# Substitutions in a nanobody against a HicB family antitoxin

Target, a type II toxin-antitoxin system HicB family antitoxin from Parahaliea: MIKMMEVNGFRATVDYDPDIEMFRGEFVGLNGGADFFSDSVKGLKREAERSLKEFIAVCEERGLPVKKDYSGRFNVRVDPQLHEEAVQVARAAGISLNKLVEKALEHELKDSA

Starting nanobody, numbered sequentially rather than by an antibody scheme: QVQLQESGGGLVQAGGSLRLSCAASERTLGIYAMGWFRQGPGKEREFAAAIYWLNDVRYYADSVKGRFTISRDNDKNTVYLQMNSLKPDDTAVYYCAARGFLSGGKFNEPSSYGYWGQGTQVTVSS

A model of the two together, with the target as the first chain:
Amino acid sequence: MIKMMEVNGFRATVDYDPDIEMFRGEFVGLNGGADFFSDSVKGLKREAERSLKEFIAVCEERGLPVKKDYSGRFNVRVDPQLHEEAVQVARAAGISLNKLVEKALEHELKDSA
Amino acid sequence: QVQLQESGGGLVQAGGSLRLSCAASERTLGIYAMGWFRQGPGKEREFAAAIYWLNDVRYYADSVKGRFTISRDNDKNTVYLQMNSLKPDDTAVYYCAARGFLSGGKFNEPSSYGYWGQGTQVTVSS
């Protein structure tokens, strides 16, 4: 099960890696990667802060933004039958297809948290 | 621009040891992992070992665990691979690789590494 943590306004996923017997964290939404590792839950926050600081320093040195920019627009490809069903459901519910997809994503992300 | 140079390869008898070195040509600011991949005769390039730069977390392929040790010297921008109890199956060209903070992906994937050395041959005879 993947868990989420927040560090200085940035979110990271955390999972246990049995090959190295350590927890491994990955930041979400960075303009790159700043993975971190710890053998304890207490150490995860410290190592996350350390890795994030290094990532930010690299971004500053190279004049790059730290976070990815998400417009809220993206393209997907789904099974044609699923697409048809989504259109029908949205119309029956009196909402746009965009709104239906947004609601579906919110439900999926809430269940995965 | 980072350039990687391997050294320390050669011919050794089974059961023997070798130490590979990989020197980076410039400061490793922005590099957060370095590692070794190998390609045996007629095989695809495979992961051997990697080290995470900030706190020395080490990652090994199952085939080399207990026999290989990866280490680093930050002052010299150098990564080492100590290879003990060598077997004929360890015969391969060994490539040093480095990965920066601006790359994504897993430590054991070649596509996650943006910088590569030219390779050094290791041959283990029976």

The site on the target combined a helical face spanning E47 to R62, a strand surface carrying D17, R24, E26 and F37, and a loop from N31 to D35. The binder's CDR1 initially met the end of the helix, CDR2 lay across the strands and helix, and CDR3 touched both loop and helix. All structures were computed, and every binding outcome was predicted from them rather than measured.

## L to H at position 29 and G to E at position 30

In CDR1, L29 rested against target E61, and G30 grazed target V58. All told, the double variant was predicted to bind more strongly, and it became the working design.

H29 hydrogen-bonded to target E61, while E30 lay against target V58 and formed a salt bridge with R62, despite the nearby negative charge of E61. Binder R27 also paired with target E61. Better polar complementarity probably helped, though neither substitution was tested alone.

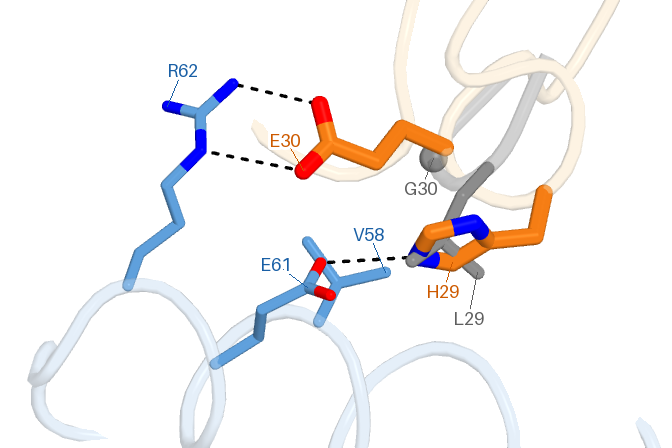
L to H at position 29 and G to E at position 30, with old side chains gray, new ones orange, and target V58, E61 and R62 blue. Throughout, dashed lines are the polar contacts of just the one model drawn; only those that persist from model to model count as bonds in the text.

## Y to E at position 59

Y59 in CDR2 hydrogen-bonded to target D17 and lay against D17, I20 and F37. This variant lost predicted affinity and was set aside.

E59 formed a salt bridge with target R24, but brought a negative charge beside D17 and left F37 untouched. Repulsion and the missing ring likely outweighed the new pairing.

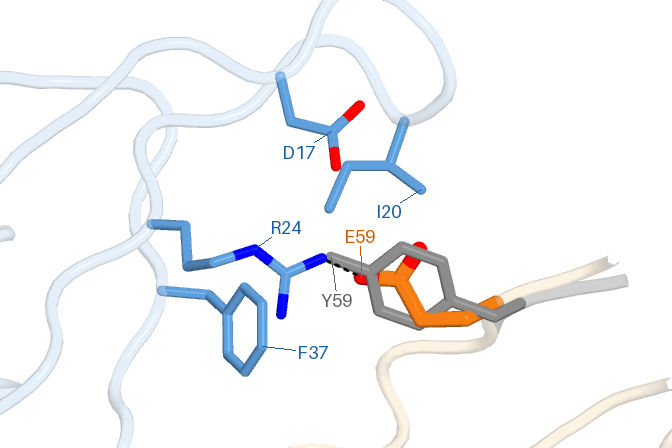
Y to E at position 59, with target D17, I20, R24 and F37.

## N to L at position 55

N55 in CDR2 leaned on target F37. For leucine, the predicted outcome was a large loss of affinity, so asparagine stayed.

The complex could not be modelled reliably, leaving no contacts to explain the loss.

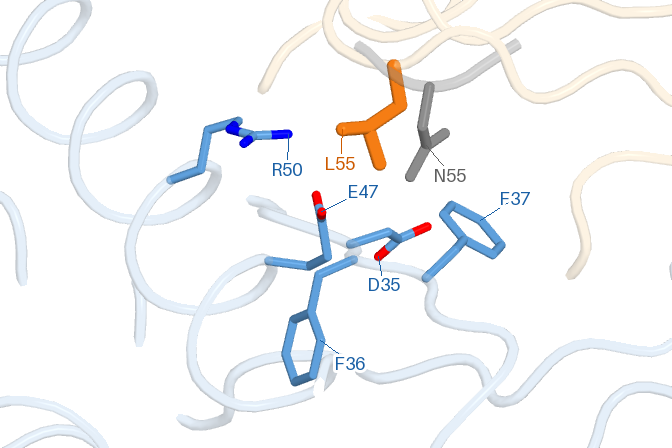
N to L at position 55, with target D35, F36, F37, E47 and R50.

## Y to Q at position 32

Y32 in CDR1 covered target G33, A34 and D35, hydrogen-bonding to both the backbone and side chain of D35. Overall, the glutamine variant was predicted to bind more strongly, and it was carried forward.

Q32 hydrogen-bonded to the target backbone at G33 and D35. Its slim, neutral amide may have matched this exposed backbone better than a ring did.

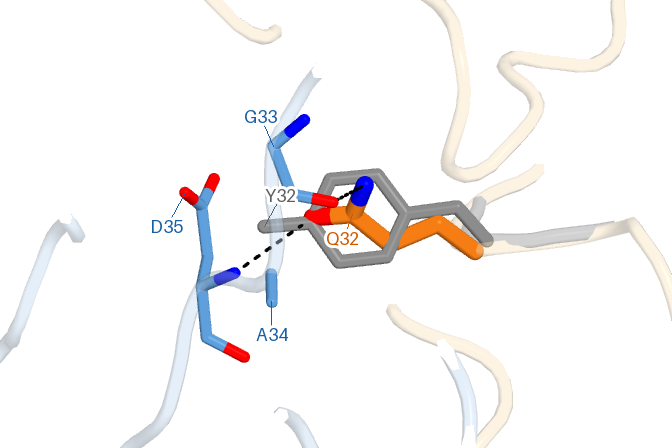
Y to Q at position 32, with target G33, A34 and D35.

## Y to W at position 59

Binder Y59 now hydrogen-bonded to target D17 and R24 and touched I20 and F37. The tryptophan variant lost much predicted affinity and was dropped.

W59 kept the nonpolar contacts but made neither hydrogen bond, and the bonding of binder Q32 and Y52 to target D35 shifted. Together with the glutamate result, this suggested that the position needed both ring and hydroxyl.

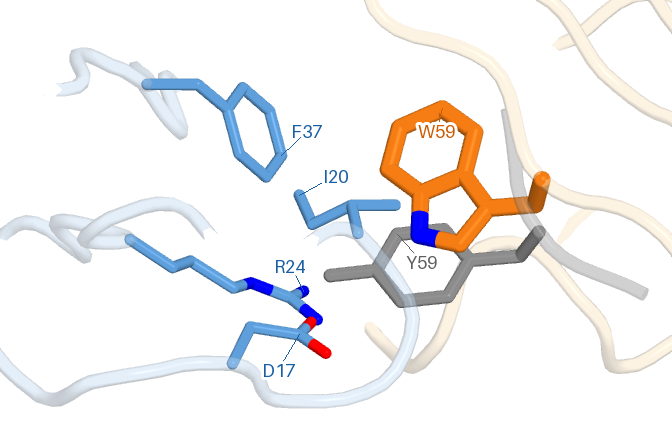
Y to W at position 59, with target D17, I20, R24 and F37.

## Y to V at position 52 and V to K at position 57

In CDR2, Y52 hydrogen-bonded to target D35 and touched D35 and F37, while V57 sat against target I20 and F37. The prediction was a large loss of affinity, and neither substitution was kept.

No dependable binding geometry emerged. Removing the ring or placing a charge on a nonpolar patch could each have been responsible.

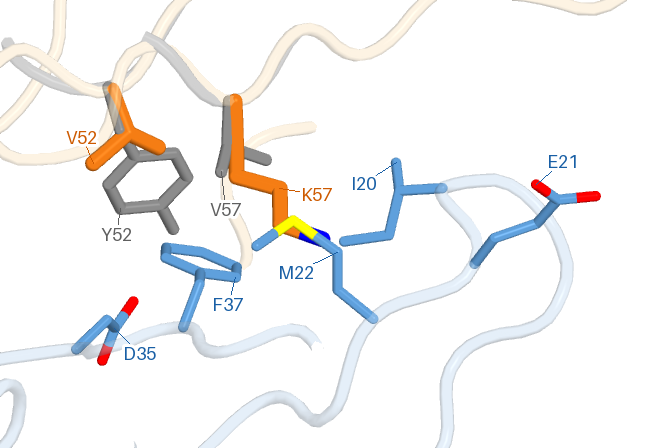
Y to V at position 52 and V to K at position 57, overlaid on the earlier design's pose, with target I20, E21, M22, D35 and F37.

## Y to F at position 52

This substitution removed only the hydroxyl through which binder Y52 bonded to target D35. The variant was predicted to bind far more weakly, so tyrosine remained.

F52 still touched target F37 but no longer D35, and binder Q32 lost its bond to the D35 backbone. The hydroxyl apparently helped hold a polar network together.

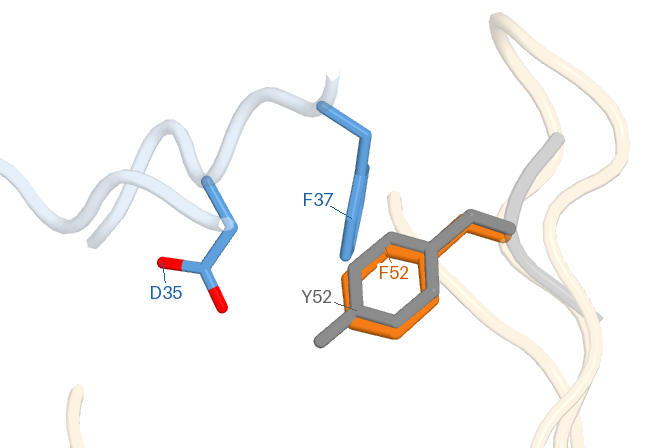
Y to F at position 52, with target D35 and F37.

## L to I at position 54 and K to G at position 106

L54 in CDR2 touched target R50 and S51 and bonded to R50 through its own backbone. K106 in CDR3 formed a salt bridge with target E26. The variant's computed affinity fell steeply, and both substitutions were discarded.

I54 touched target R50, S51 and E54 without the hydrogen bond, and G106 made no lasting contact. Either missing polar interaction could have mattered.

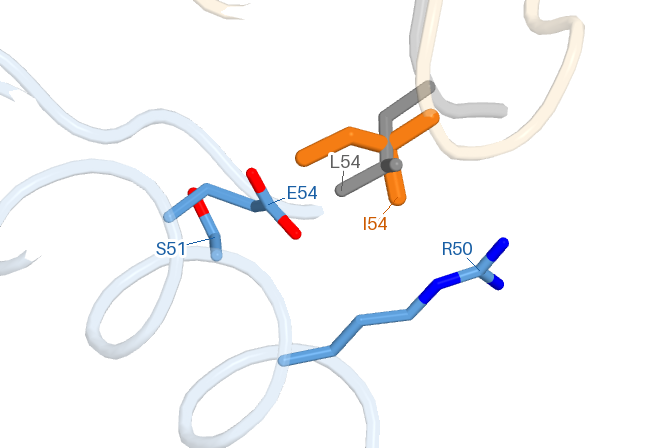
L to I at position 54, with target R50, S51 and E54.

## E to R at position 30 and S to N at position 103

Binder E30 touched target V58 and paired with R62, while S103 in CDR3 only brushed target G32 and G33. The predicted outcome was a loss of affinity, leaving the working design unchanged.

R30 paired with target E61 instead, and binder H29 lost its hold on that residue. N103 remained peripheral. The contacts pointed toward the charge reversal, although its effect was not isolated.

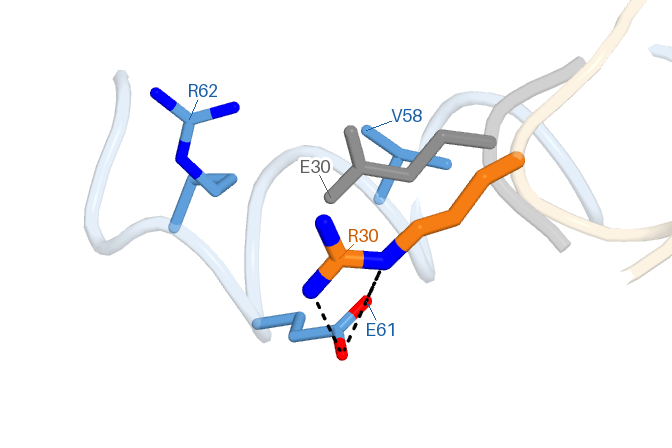
E to R at position 30, with target V58, E61 and R62.

## Q to R at position 32

Binder Q32 bonded to the target backbone at G33 and D35. All told, the arginine variant was expected to bind far more weakly, and it was not adopted.

R32 kept the bond to target G33 and formed a salt bridge with D35, but binder R99 lost its own bridge to D35. The new arginine may simply have competed for an occupied partner.

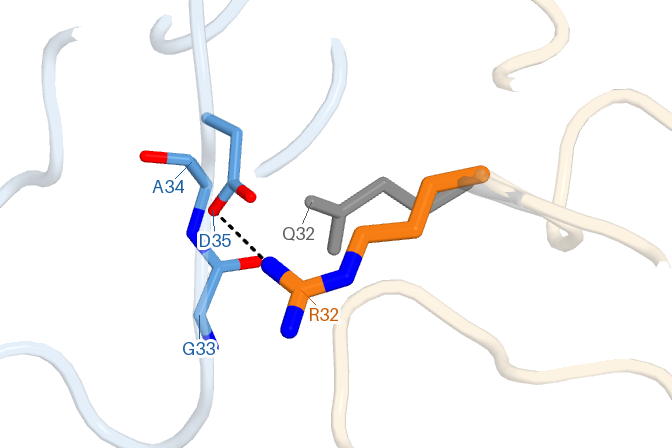
Q to R at position 32, with target G33, A34 and D35.

## Q to G at position 32

Glycine removed the amide that reached target G33 and D35. This variant suffered a large drop in predicted affinity, so glutamine stayed.

Its placement on the target was too uncertain to interpret, though lost hydrogen bonds and a looser CDR1 were plausible causes.

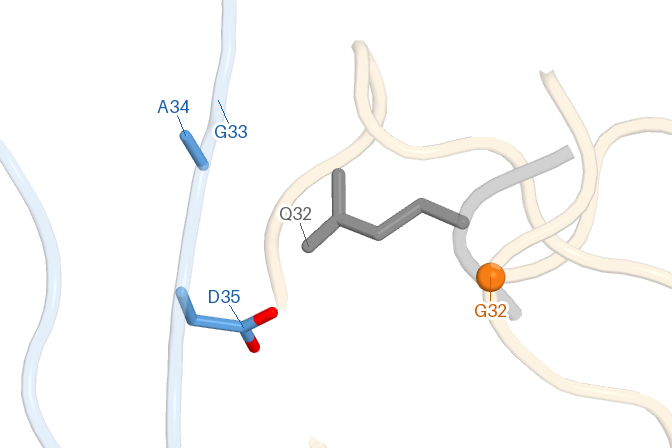
Q to G at position 32, with target G33, A34 and D35.

## L to F at position 102

L102 in CDR3 nestled against target V58 and L64. For phenylalanine, the prediction was a large loss of affinity, and leucine was retained.

F102 additionally reached target F55 and C59, but binder E30 came away from target V58. The larger ring may have crowded CDR1 at the helix.

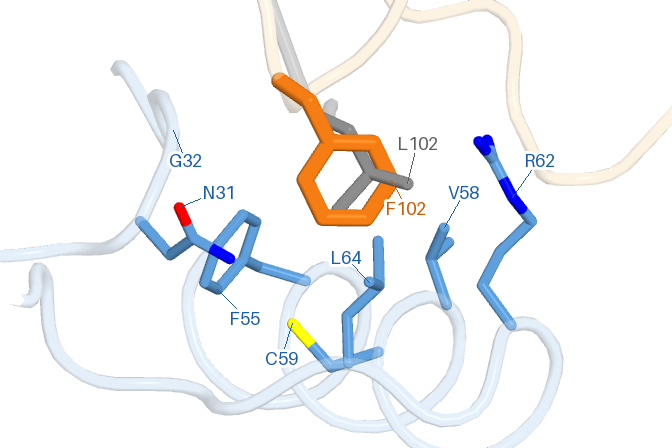
L to F at position 102, with target N31, G32, F55, V58, C59, R62 and L64.

## N to G at position 55

Binder N55 rested on target F37. The glycine variant was predicted to bind much more weakly and was set aside.

G55 had no stable target contact, and binder Q32 and Y59 lost bonds to target D35 and R24, respectively. Since leucine also fared badly, asparagine may have supported the shape of CDR2.

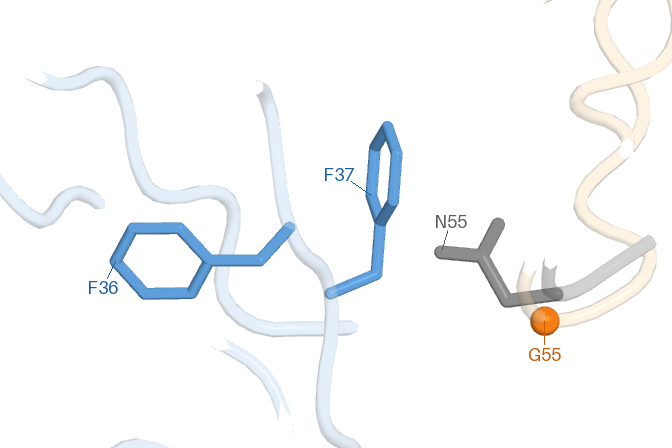
N to G at position 55, with target F36 and F37.

## F to Y at position 101

F101 in CDR3 made a backbone-to-backbone hydrogen bond with target G33 and lay against E54 and F55. The tyrosine variant gained predicted affinity and became the working design.

Y101 made the same contacts, so they did not explain the gain.

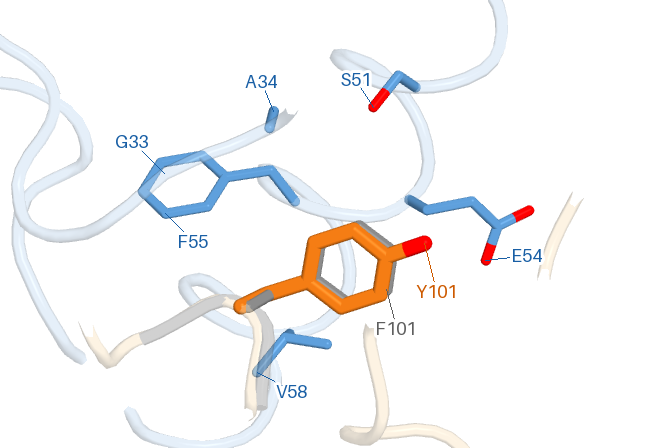
F to Y at position 101, with target G33, A34, S51, E54, F55 and V58.

## L to F at position 102, beside Y101

Binder L102 now touched target V58, R62 and L64. The predicted outcome was again a large loss of affinity, and leucine stayed.

F102 added contacts with target N31, F55 and C59, while binder E30 lost both target V58 and its salt bridge with R62. As before, broader packing seemed to come at CDR1's expense.

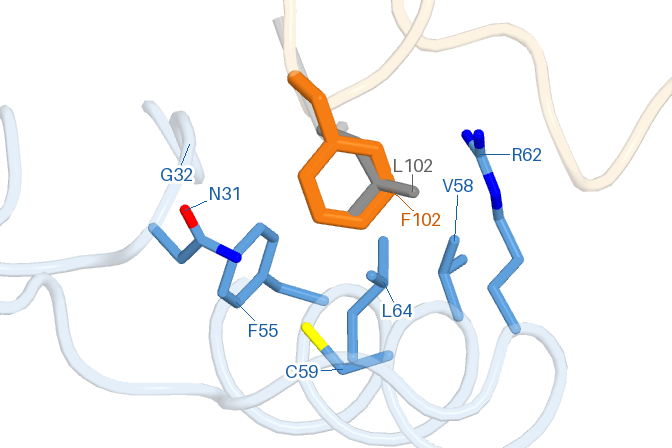
L to F at position 102, with target N31, G32, F55, V58, C59, R62 and L64.

## L to F at position 54 and G to I at position 104

Binder L54 bonded through its backbone to target R50 and touched R50, S51 and E54. G104 in CDR3 skimmed target G32. Overall, the variant was predicted to bind far more weakly and was dropped.

F54 touched only target R50, without the hydrogen bond, and I104 pressed against target G32. Either bulkier side chain could have shifted the binder.

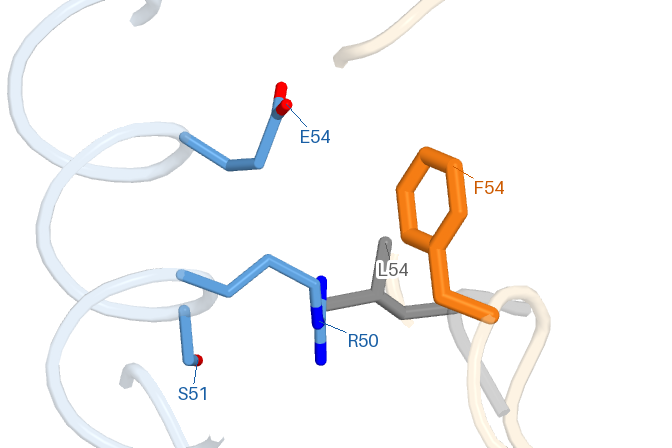
L to F at position 54, with target R50, S51 and E54.

## The resulting design and what the target favored

The best design carried H29, E30, Q32 and Y101, and was predicted to bind far more strongly than the start: QVQLQESGGGLVQAGGSLRLSCAASERTHEIQAMGWFRQGPGKEREFAAAIYWLNDVRYYADSVKGRFTISRDNDKNTVYLQMNSLKPDDTAVYYCAARGYLSGGKFNEPSSYGYWGQGTQVTVSS

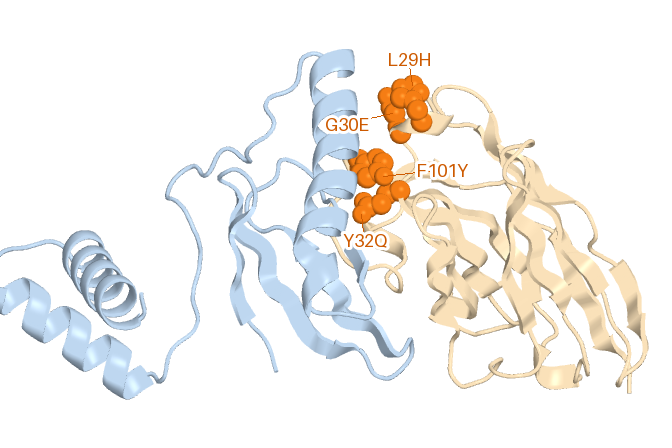
The final complex, with the target pale blue, the binder pale orange, and side chains differing from the start as orange spheres.

The predictions favored a polar CDR1, with H29 and E30 together facing target E61 and R62, and Q32 bonding to the target loop's backbone. In CDR2 they favored tyrosines at 52 and 59, with rings against target F37 and hydroxyls toward D35, D17 and R24, supported by binder L54, N55 and nonpolar V57. In CDR3 they favored Y101 and the moderately sized L102 against the helix, while binder R99 and K106 paired with target D35 and E26.

They argued against removing those hydroxyls, placing an acid beside target D17, crowding target D35 with another arginine, using glycine at binder position 32 or 55, or putting phenylalanine at 102. Added contacts did not ensure better predicted binding, especially when existing polar interactions were lost.